Biochemist: The target is the ethyl tert-butyl ether degradation protein EthD from Fusarium.

Target sequence: MSHQAFVLYPSGPSFDMDYYLKKHMPFVSAKFGPLGLKSWKIISFEEGAPFQVQATLEWDSIEAIDKAVASEAGKEVFGDVPNFYSEQPVLLKGPVVGAETISSS

Starting nanobody, numbered sequentially along the chain: QVQLQESGGGLEQPGGSLRLSCATSGVISSIYGVGWYRQAPGKQRELVATFAGDTRTRYADFVEGRFTISRDNAKNTVYLQMNGLRPEDTAVYYCHALEMDLSRFRLVKYWGQGTQVTVSS

Structure prediction before any mutation:
Amino acid sequence: MSHQAFVLYPSGPSFDMDYYLKKHMPFVSAKFGPLGLKSWKIISFEEGAPFQVQATLEWDSIEAIDKAVASEAGKEVFGDVPNFYSEQPVLLKGPVVGAETISSS
Amino acid sequence: QVQLQESGGGLEQPGGSLRLSCATSGVISSIYGVGWYRQAPGKQRELVATFAGDTRTRYADFVEGRFTISRDNAKNTVYLQMNGLRPEDTAVYYCHALEMDLSRFRLVKYWGQGTQVTVSS
Repeated sequence: MSHQAFVLYPSGPSFDMDYYLKKHMPFVSAKFGPLGLKSWKIISFEEGAPFQVQATLEWDSIEAIDKAVASEAGKEVFGDVPNFYSEQPVLLKGPVVGAETISSS
Repeated sequence: QVQLQESGGGLEQPGGSLRLSCATSGVISSIYGVGWYRQAPGKQRELVATFAGDTRTRYADFVEGRFTISRDNAKNTVYLQMNGLRPEDTAVYYCHALEMDLSRFRLVKYWGQGTQVTVSS
């Protein structure tokens, strides 16, 4: 059973995507990988959307997410947000409760 | 709840120094970041310096080594030592704190009221 966390950045404020991809996300990998983060991907939304950027993060479990966020590593990761985004993101987490890969054949 | 109180602003000459203070109170254990922003008239608020977690620091490029952020954990106070002041440093300086509300899984930012720094031209 897969578990995911989402970090969504509302549209409006400037977002430093270069810092985010070159500095912040590699730091997230180094800090959260040992704590149960399995993968991440970044979506940049089209102009006019209510959110401009989303991080999608796959984790071992909800418990792993909670422990990572509460840890010193979590303080460093989330404390880094002001370096690329001037407001606060929306955070979500939960289990995947359904999934299917659609074959064309 | 987190509360922030800045002090230490004032009028200074170019090349002078000021030390800003930000006392924090409330639920301190939930604070994930603290630091300083500034806002000049007609401009957007911009990051000056920050702590991420207990020890990780970062400075805006315009600081150019002139400012130093520090903290005294016994007093729950964050400082900004500002040296080599220039007229373009004139702004209201705001302390900010970043709280993680673990029970709601929500990141919350708090601001102080601001302290004016004026550097004569």

Structural biologist: All structures and binding effects here are computed predictions, not measurements.

Biochemist: The first round makes R58->N, V108->I and K109->F in the binder. R58 touches target Y19 and N83, V108 has no steady contact, and K109 hydrogen-bonds to the target's S86 backbone. Is binding tighter or looser?

Structural biologist: Tighter, as predicted against the start, so this becomes the reference, the design later rounds build on and are compared with. F109 lies along target loop residues S86 to P89, its backbone bonding to Q88, while N58 gives up target Y19 and hydrogen-bonds to N83. The ring's broad packing may help, but no mutation is isolated.

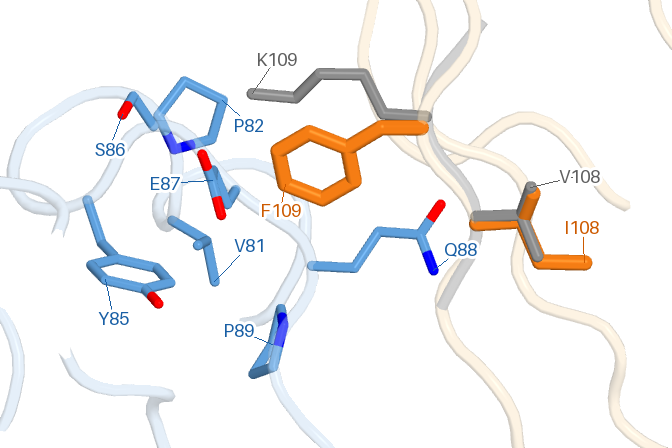
Binder K109->F and V108->I beside target S86 to P89, with old side chains gray, new ones orange and target residues blue. Each close-up shows one of several predicted models, with close polar atoms joined by dashes; only those that persist from model to model count as bonds in the text.

Biochemist: Do L102->T, I108->L and F109->I tighten or loosen the complex? L102 rests on target V69 and A70, I108 grazes Q88, and F109 covers that loop.

Structural biologist: Neither; the modelled complex is about as tight, and the reference stays. T102 has no steady partner, L108 still grazes target Q88, and I109 keeps E87, Q88 and the backbone bond. Apparently neither the leucine at 102 nor a ring at 109 is essential.

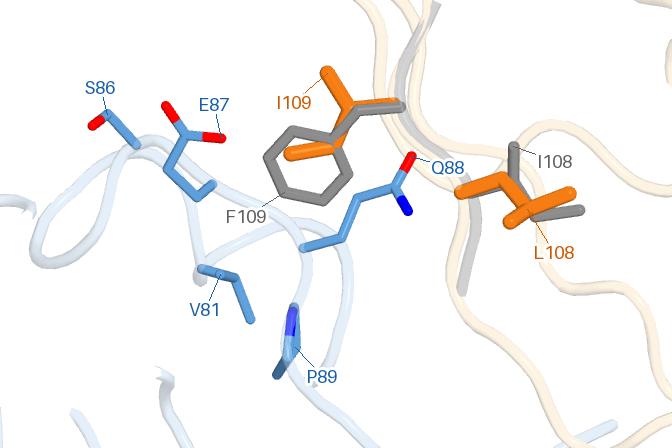
Binder F109->I and I108->L near target E87, Q88 and P89.

Biochemist: How do S29->A, Y32->L and I108->V change affinity? S29 and I108 brush target K75 and Q88, respectively. Y32, in CDR1, hydrogen-bonds to the target's V69 backbone and nestles against V69, G74, K75 and F78.

Structural biologist: Predicted affinity falls sharply. A29 loses contact, V108 remains marginal, and L32 keeps only target K75 and F78. Leucine lacks tyrosine's reach and hydroxyl, which probably matters on this helical surface.

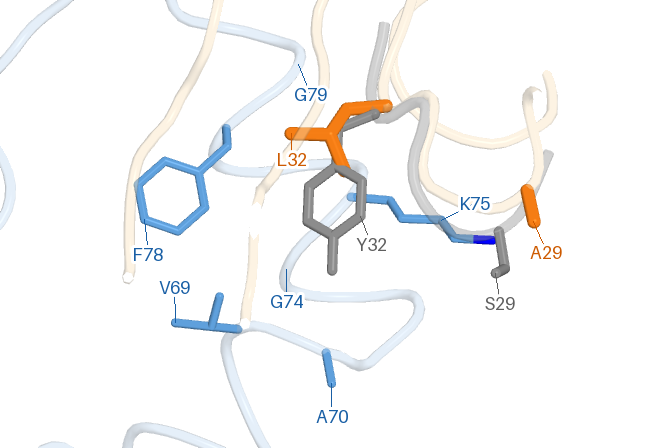
Binder Y32->L and S29->A near target V69, K75 and F78.

Biochemist: Should L102->I, I108->D and F109->Y be avoided? The outgoing residues meet the target at V69 and A70, at Q88, and along S86 to P89, respectively.

Structural biologist: Not necessarily; the set is predicted to be neutral and is not kept. D108 hydrogen-bonds to target Q88 and Y109 to the E87 backbone, but packing is lost at binder positions 102 and 109. Exposed hydrogen bonds compete with water, so these may add little.

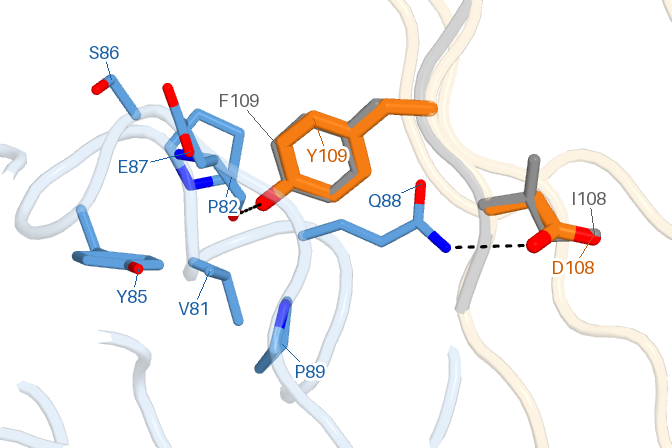
Binder F109->Y and I108->D near target E87 and Q88.

Biochemist: With Y32->R, F105->L and F109->Y, is binding tighter or looser? Y32 bonds to target V69, F105 in CDR3 sits against target I65 and strand residues L91 to K93, and F109 lines the loop.

Structural biologist: Much looser in the prediction. R32 touches only target K75, L105 exchanges I65 for V69, and Y109 loses the backbone bond to Q88. Since Y109 was tolerated earlier, suspicion falls on the other two, particularly a positive arginine beside a lysine.

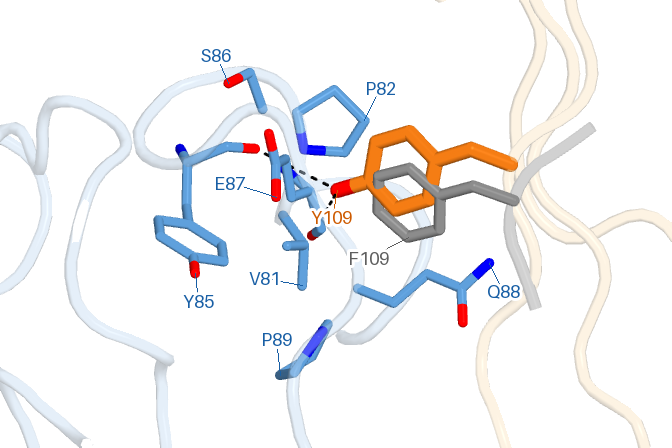
Binder F109->Y beside target Y85 to P89.

Biochemist: Do S29->A, Y32->H and R106->M tighten or loosen the complex? S29 and R106 only skim target K75 and L91, while Y32 spans V69, G74, K75 and F78.

Structural biologist: They loosen the modelled complex. A29 gains a backbone bond to target K75, M106 has no steady contact, and H32 loses V69 and G74. Histidine is aromatic and polar, but perhaps too short to reproduce tyrosine's hydrogen bond.

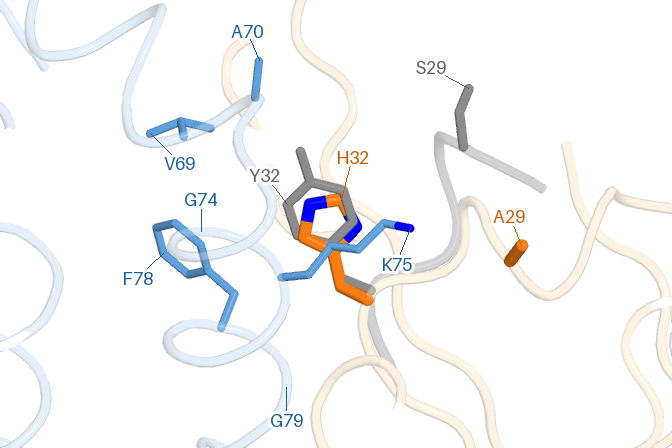
Binder Y32->H and S29->A near target V69, G74 and K75.

Biochemist: How do R56->I and F109->K change affinity? R56, in CDR2, leans on target F27 and forms a salt bridge with D80; F109 packs along S86 to P89.

Structural biologist: Computed affinity is about unchanged, so the reference stands. I56 packs against target F27 and E76 without the salt bridge. K109 hydrogen-bonds to the loop but loses the ring's packing. Both mutations could be neutral, or they could cancel.

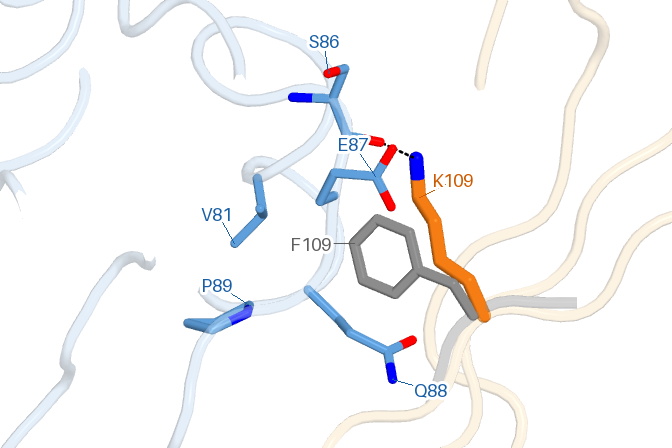
Binder F109->K beside target S86 to P89.

Biochemist: Should G53->R, N58->G and F105->Q be avoided? G53 bonds backbone to backbone with target K75, N58 bonds to N83, and F105 covers I65 and the strand.

Structural biologist: As a set, yes; predicted binding drops steeply. R53 gains a salt bridge to target E72 but loses the backbone bond, G58 hardly reaches N83, and Q105 offers just a hydrogen bond to K93. The new polar contacts seem poor compensation for all that is lost.

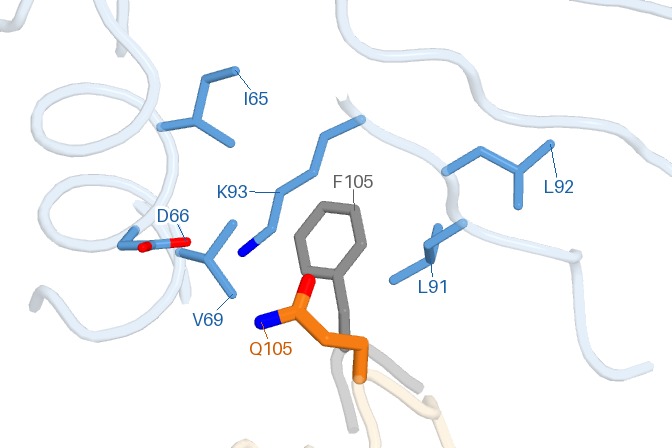
Binder F105->Q near target I65 and L91 to K93.

Biochemist: Is binding tighter or looser with R56->T, L102->I and F105->G? R56 meets target F27 and D80, L102 meets V69 and A70, and F105 meets I65 and the strand.

Structural biologist: It is expected to be far looser. T56 bonds to target E76, I102 keeps A70, and G105 scarcely reaches L91. Binder positions 56 and 102 have tolerated change, so removing the phenyl ring from a largely hydrophobic patch is the likeliest cause.

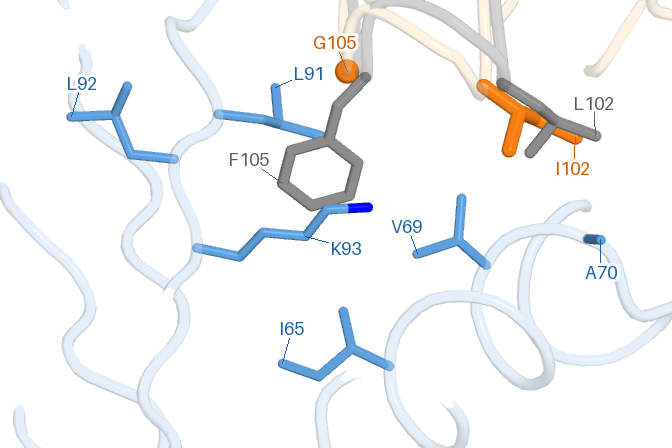
Binder F105->G and L102->I near target I65, A70 and L91.

Biochemist: Do D54->Y, M100->F and F109->E tighten or loosen the complex? D54 lies near the similarly charged target E72, M100 contacts V69, F78 and L91, and F109 follows the loop.

Structural biologist: They loosen it greatly in the model. Y54 removes the like-charge pairing and F100 keeps methionine's partners, but E109 holds only target Q88. An acid near target E87 may be unfavorable, or the rigid F100 may fit poorly.

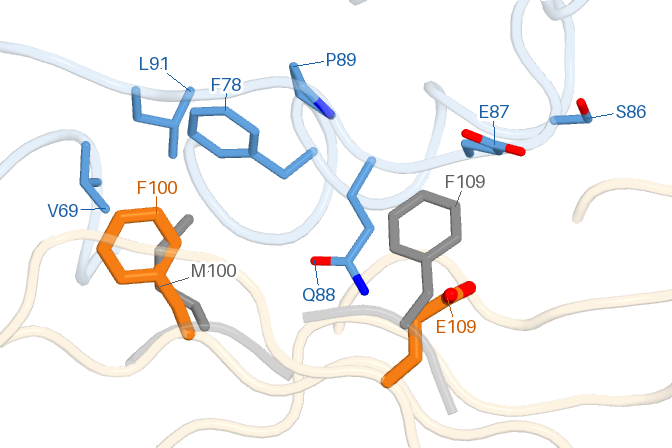
Binder F109->E and M100->F near target F78, E87, Q88 and L91.

Biochemist: How do S29->E and G53->R change affinity? Both old residues meet target K75, S29 lightly and G53 through its backbone bond.

Structural biologist: They lower predicted affinity substantially. E29 stays peripheral. R53 pairs with target E72 but brings positive charge beside K75 and loses the backbone bond, while binder A52 comes off target E76 and G79. Glycine probably permits a close approach that arginine disrupts.

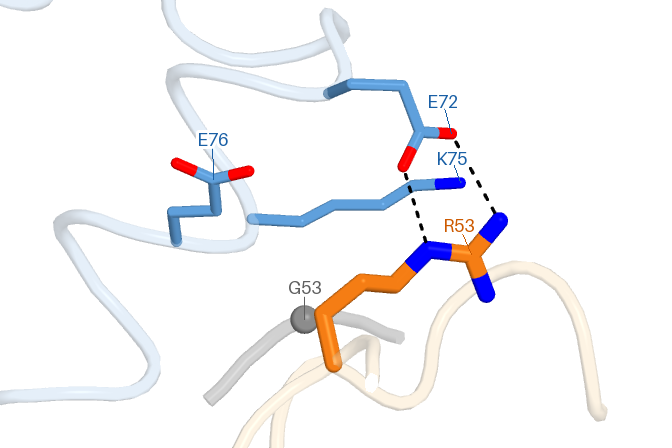
Binder G53->R near target E72, K75 and E76.

Biochemist: Should Y32->F, M100->F and I108->E be avoided? Y32 bonds to target V69, M100 sits among V69, F78 and L91, and I108 brushes Q88.

Structural biologist: Together, yes; computed binding drops. F32 retains target G74, K75 and F78 but loses V69, while F100 and E108 keep their predecessors' contacts. That suggests the tyrosine hydroxyl matters, although the other mutations could contribute.

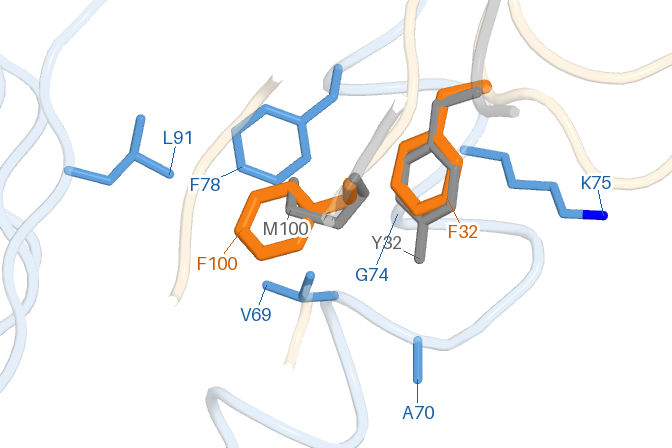
Binder Y32->F and M100->F near target V69, F78 and L91.

Biochemist: With Y32->L, M100->K and F109->E, is binding tighter or looser? Y32 and M100 share target V69 and F78, and F109 covers S86 to P89.

Structural biologist: Far looser, by prediction. No reliable binding arrangement emerges, so new contacts cannot explain it. Placing lysine's charge in methionine's hydrophobic site is one plausible cost.

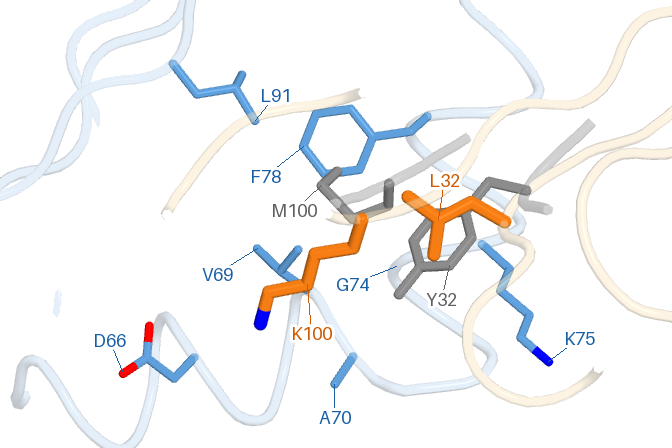
Binder Y32->L and M100->K with target V69, F78 and L91.

Biochemist: Do G53->R, L102->S and F105->W tighten or loosen the complex? G53 bonds to target K75, L102 touches V69 and A70, and F105 rests on I65 and the strand.

Structural biologist: The modelled complex loosens markedly. W105 preserves the packing and adds a bond to the target's L91 backbone, but S102 loses contact, and R53 again sits against target K75 as binder A52 loses its partners. The arginine is the likelier culprit, leaving tryptophan's own effect unresolved.

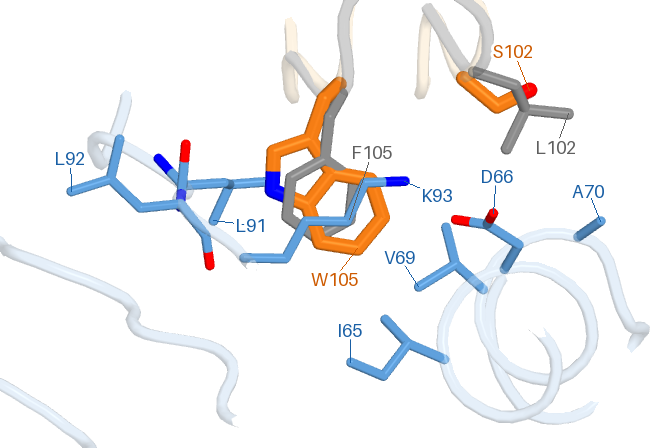
Binder F105->W and L102->S near target I65, V69 and L91.

Biochemist: How do Y32->R, A52->G and L98->F change affinity? Y32 reaches target V69, G74, K75 and F78, A52 fits against E76 and G79, and L98 touches P82.

Structural biologist: Expected affinity is much lower. R32 retains only the like-charged target K75, G52 loses steady contact, and F98 moves onto K75, F78 and G79. Repulsion and lost packing probably outweigh anything the new ring supplies.

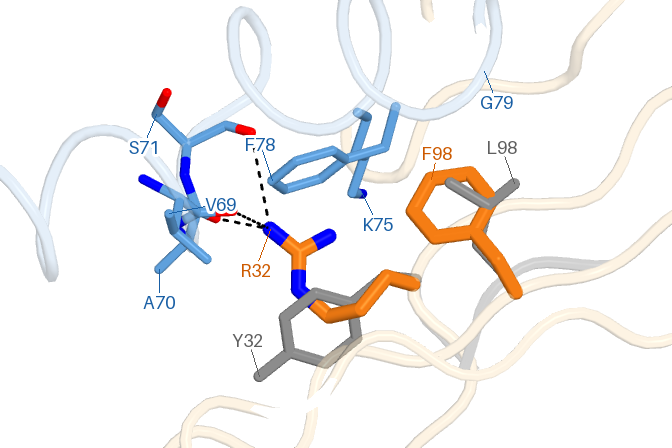
Binder Y32->R and L98->F near target K75, F78 and G79, with the old binder laid onto the new pose.

Biochemist: Should I28->L and R56->I be avoided? I28 has no steady target contact; R56 has target F27 and the D80 salt bridge.

Structural biologist: No, they boost predicted binding, and both enter the reference. L28 stays off the target, while I56 packs against F27 and E76. A compact hydrophobic residue may suit that spot better than arginine. The earlier neutral round with I56 could reflect a cost from F109->K, though L28 might also help indirectly.

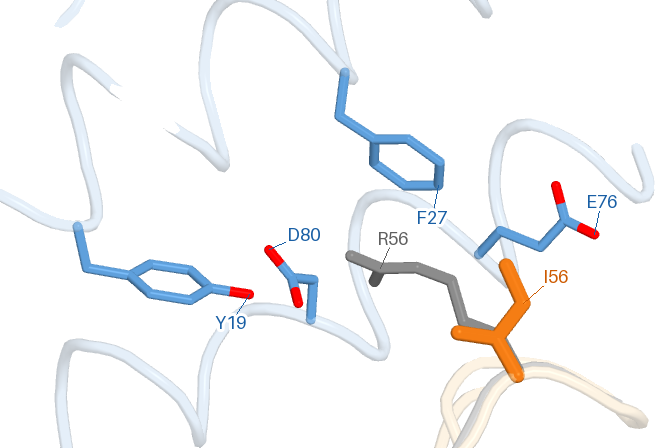
Binder R56->I near target F27, E76 and D80.

Biochemist: Is binding tighter or looser with Y32->G, I56->H and I108->V? Y32 bonds to target V69, I56 contacts F27 and E76, and I108 grazes Q88.

Structural biologist: Looser than the reference, in the model. H56 keeps target F27 and bonds to D80, and V108 changes little. G32 makes only glancing contact, while binder L98 picks up target F78 and G79. Losing tyrosine probably hurts, with that repacking perhaps softening the loss.

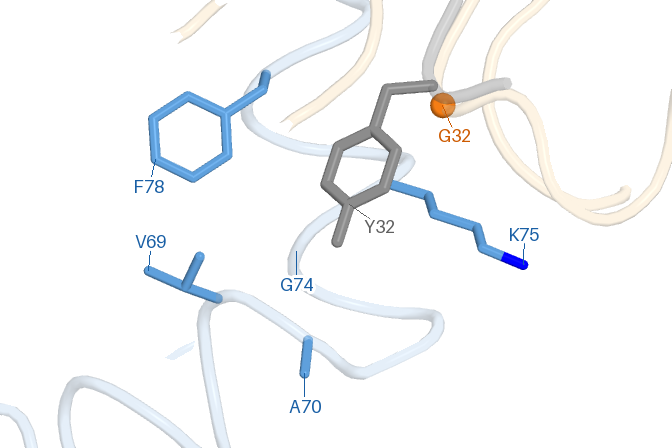
Binder Y32->G near target V69, G74, K75 and F78.

Biochemist: Do S30->N, I31->L and S103->A tighten or loosen the complex? Neither serine touches the target steadily, and I31 only brushes its K75.

Structural biologist: They tighten the modelled complex, and all three join the reference. N30 and L31 graze target K75, and A103 has no steady partner. These contacts do not explain the gain; an effect on the binder's loop shapes is possible.

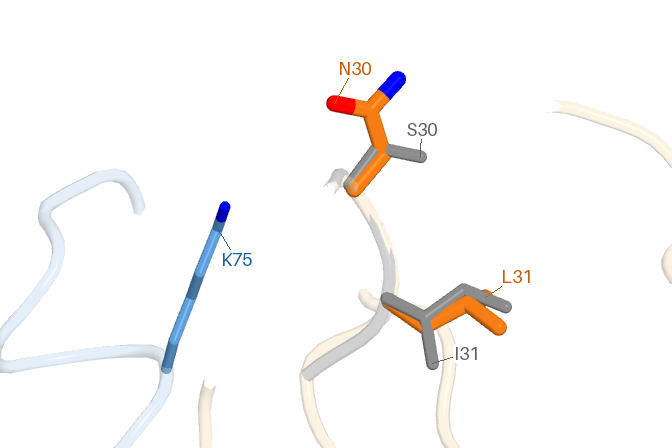
Binder I31->L and S30->N near target K75.

Biochemist: How do Y32->M, A52->R and R106->S change affinity? Y32 bonds to target V69, A52 abuts E76 and G79, and R106 skims Q88 and L91.

Structural biologist: Predicted affinity falls a long way. R52 gains a salt bridge to target D80, but binder G53 loses its bond to K75 and binder I56 leaves F27. M32 loses target V69 and G74, and S106 has no steady contact. Crowding in CDR2 plausibly compounds the missing tyrosine.

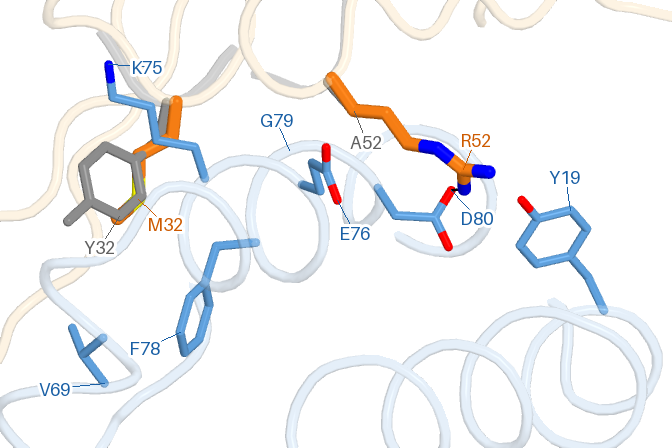
Binder A52->R and Y32->M near target V69, K75, E76 and D80.

Biochemist: Which design is best overall?

Structural biologist: The one carrying I28->L, S30->N, I31->L, R56->I, R58->N, S103->A, V108->I and K109->F. It is predicted to bind far better than the start, with a confidently modelled interface.

Final sequence: QVQLQESGGGLEQPGGSLRLSCATSGVLSNLYGVGWYRQAPGKQRELVATFAGDTITNYADFVEGRFTISRDNAKNTVYLQMNGLRPEDTAVYYCHALEMDLARFRLIFYWGQGTQVTVSS

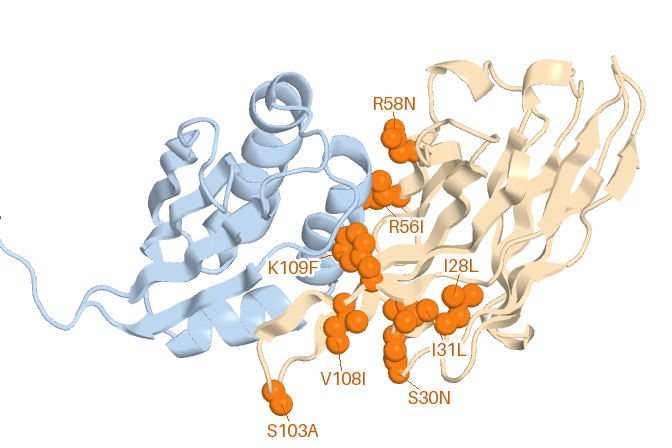
The whole final complex, with the target pale blue, the binder pale orange and side chains that differ from the start as orange spheres.

Biochemist: What does this target want from a binder?

Structural biologist: The mutations come in groups, so individual preferences are inferred. The predictions favor tyrosine at binder position 32, bonding to the target's V69 backbone, with M100 and F105 covering the hydrophobic surface around target V69 and L91. In CDR2 they favor small residues at 52 and 53, isoleucine at 56 against target F27, and asparagine at 58 facing target N83. Binder position 109 suits phenylalanine along the target's Q88 loop, with isoleucine or tyrosine tolerated, while 102 and 108 appear more permissive.

They disfavor replacing binder Y32, stripping the ring from 105, putting arginine at 52 or 53, and probably glutamate at 109 or departures from methionine at 100. Designs that gain a salt bridge while losing close packing and backbone hydrogen bonds are consistently predicted to bind worse.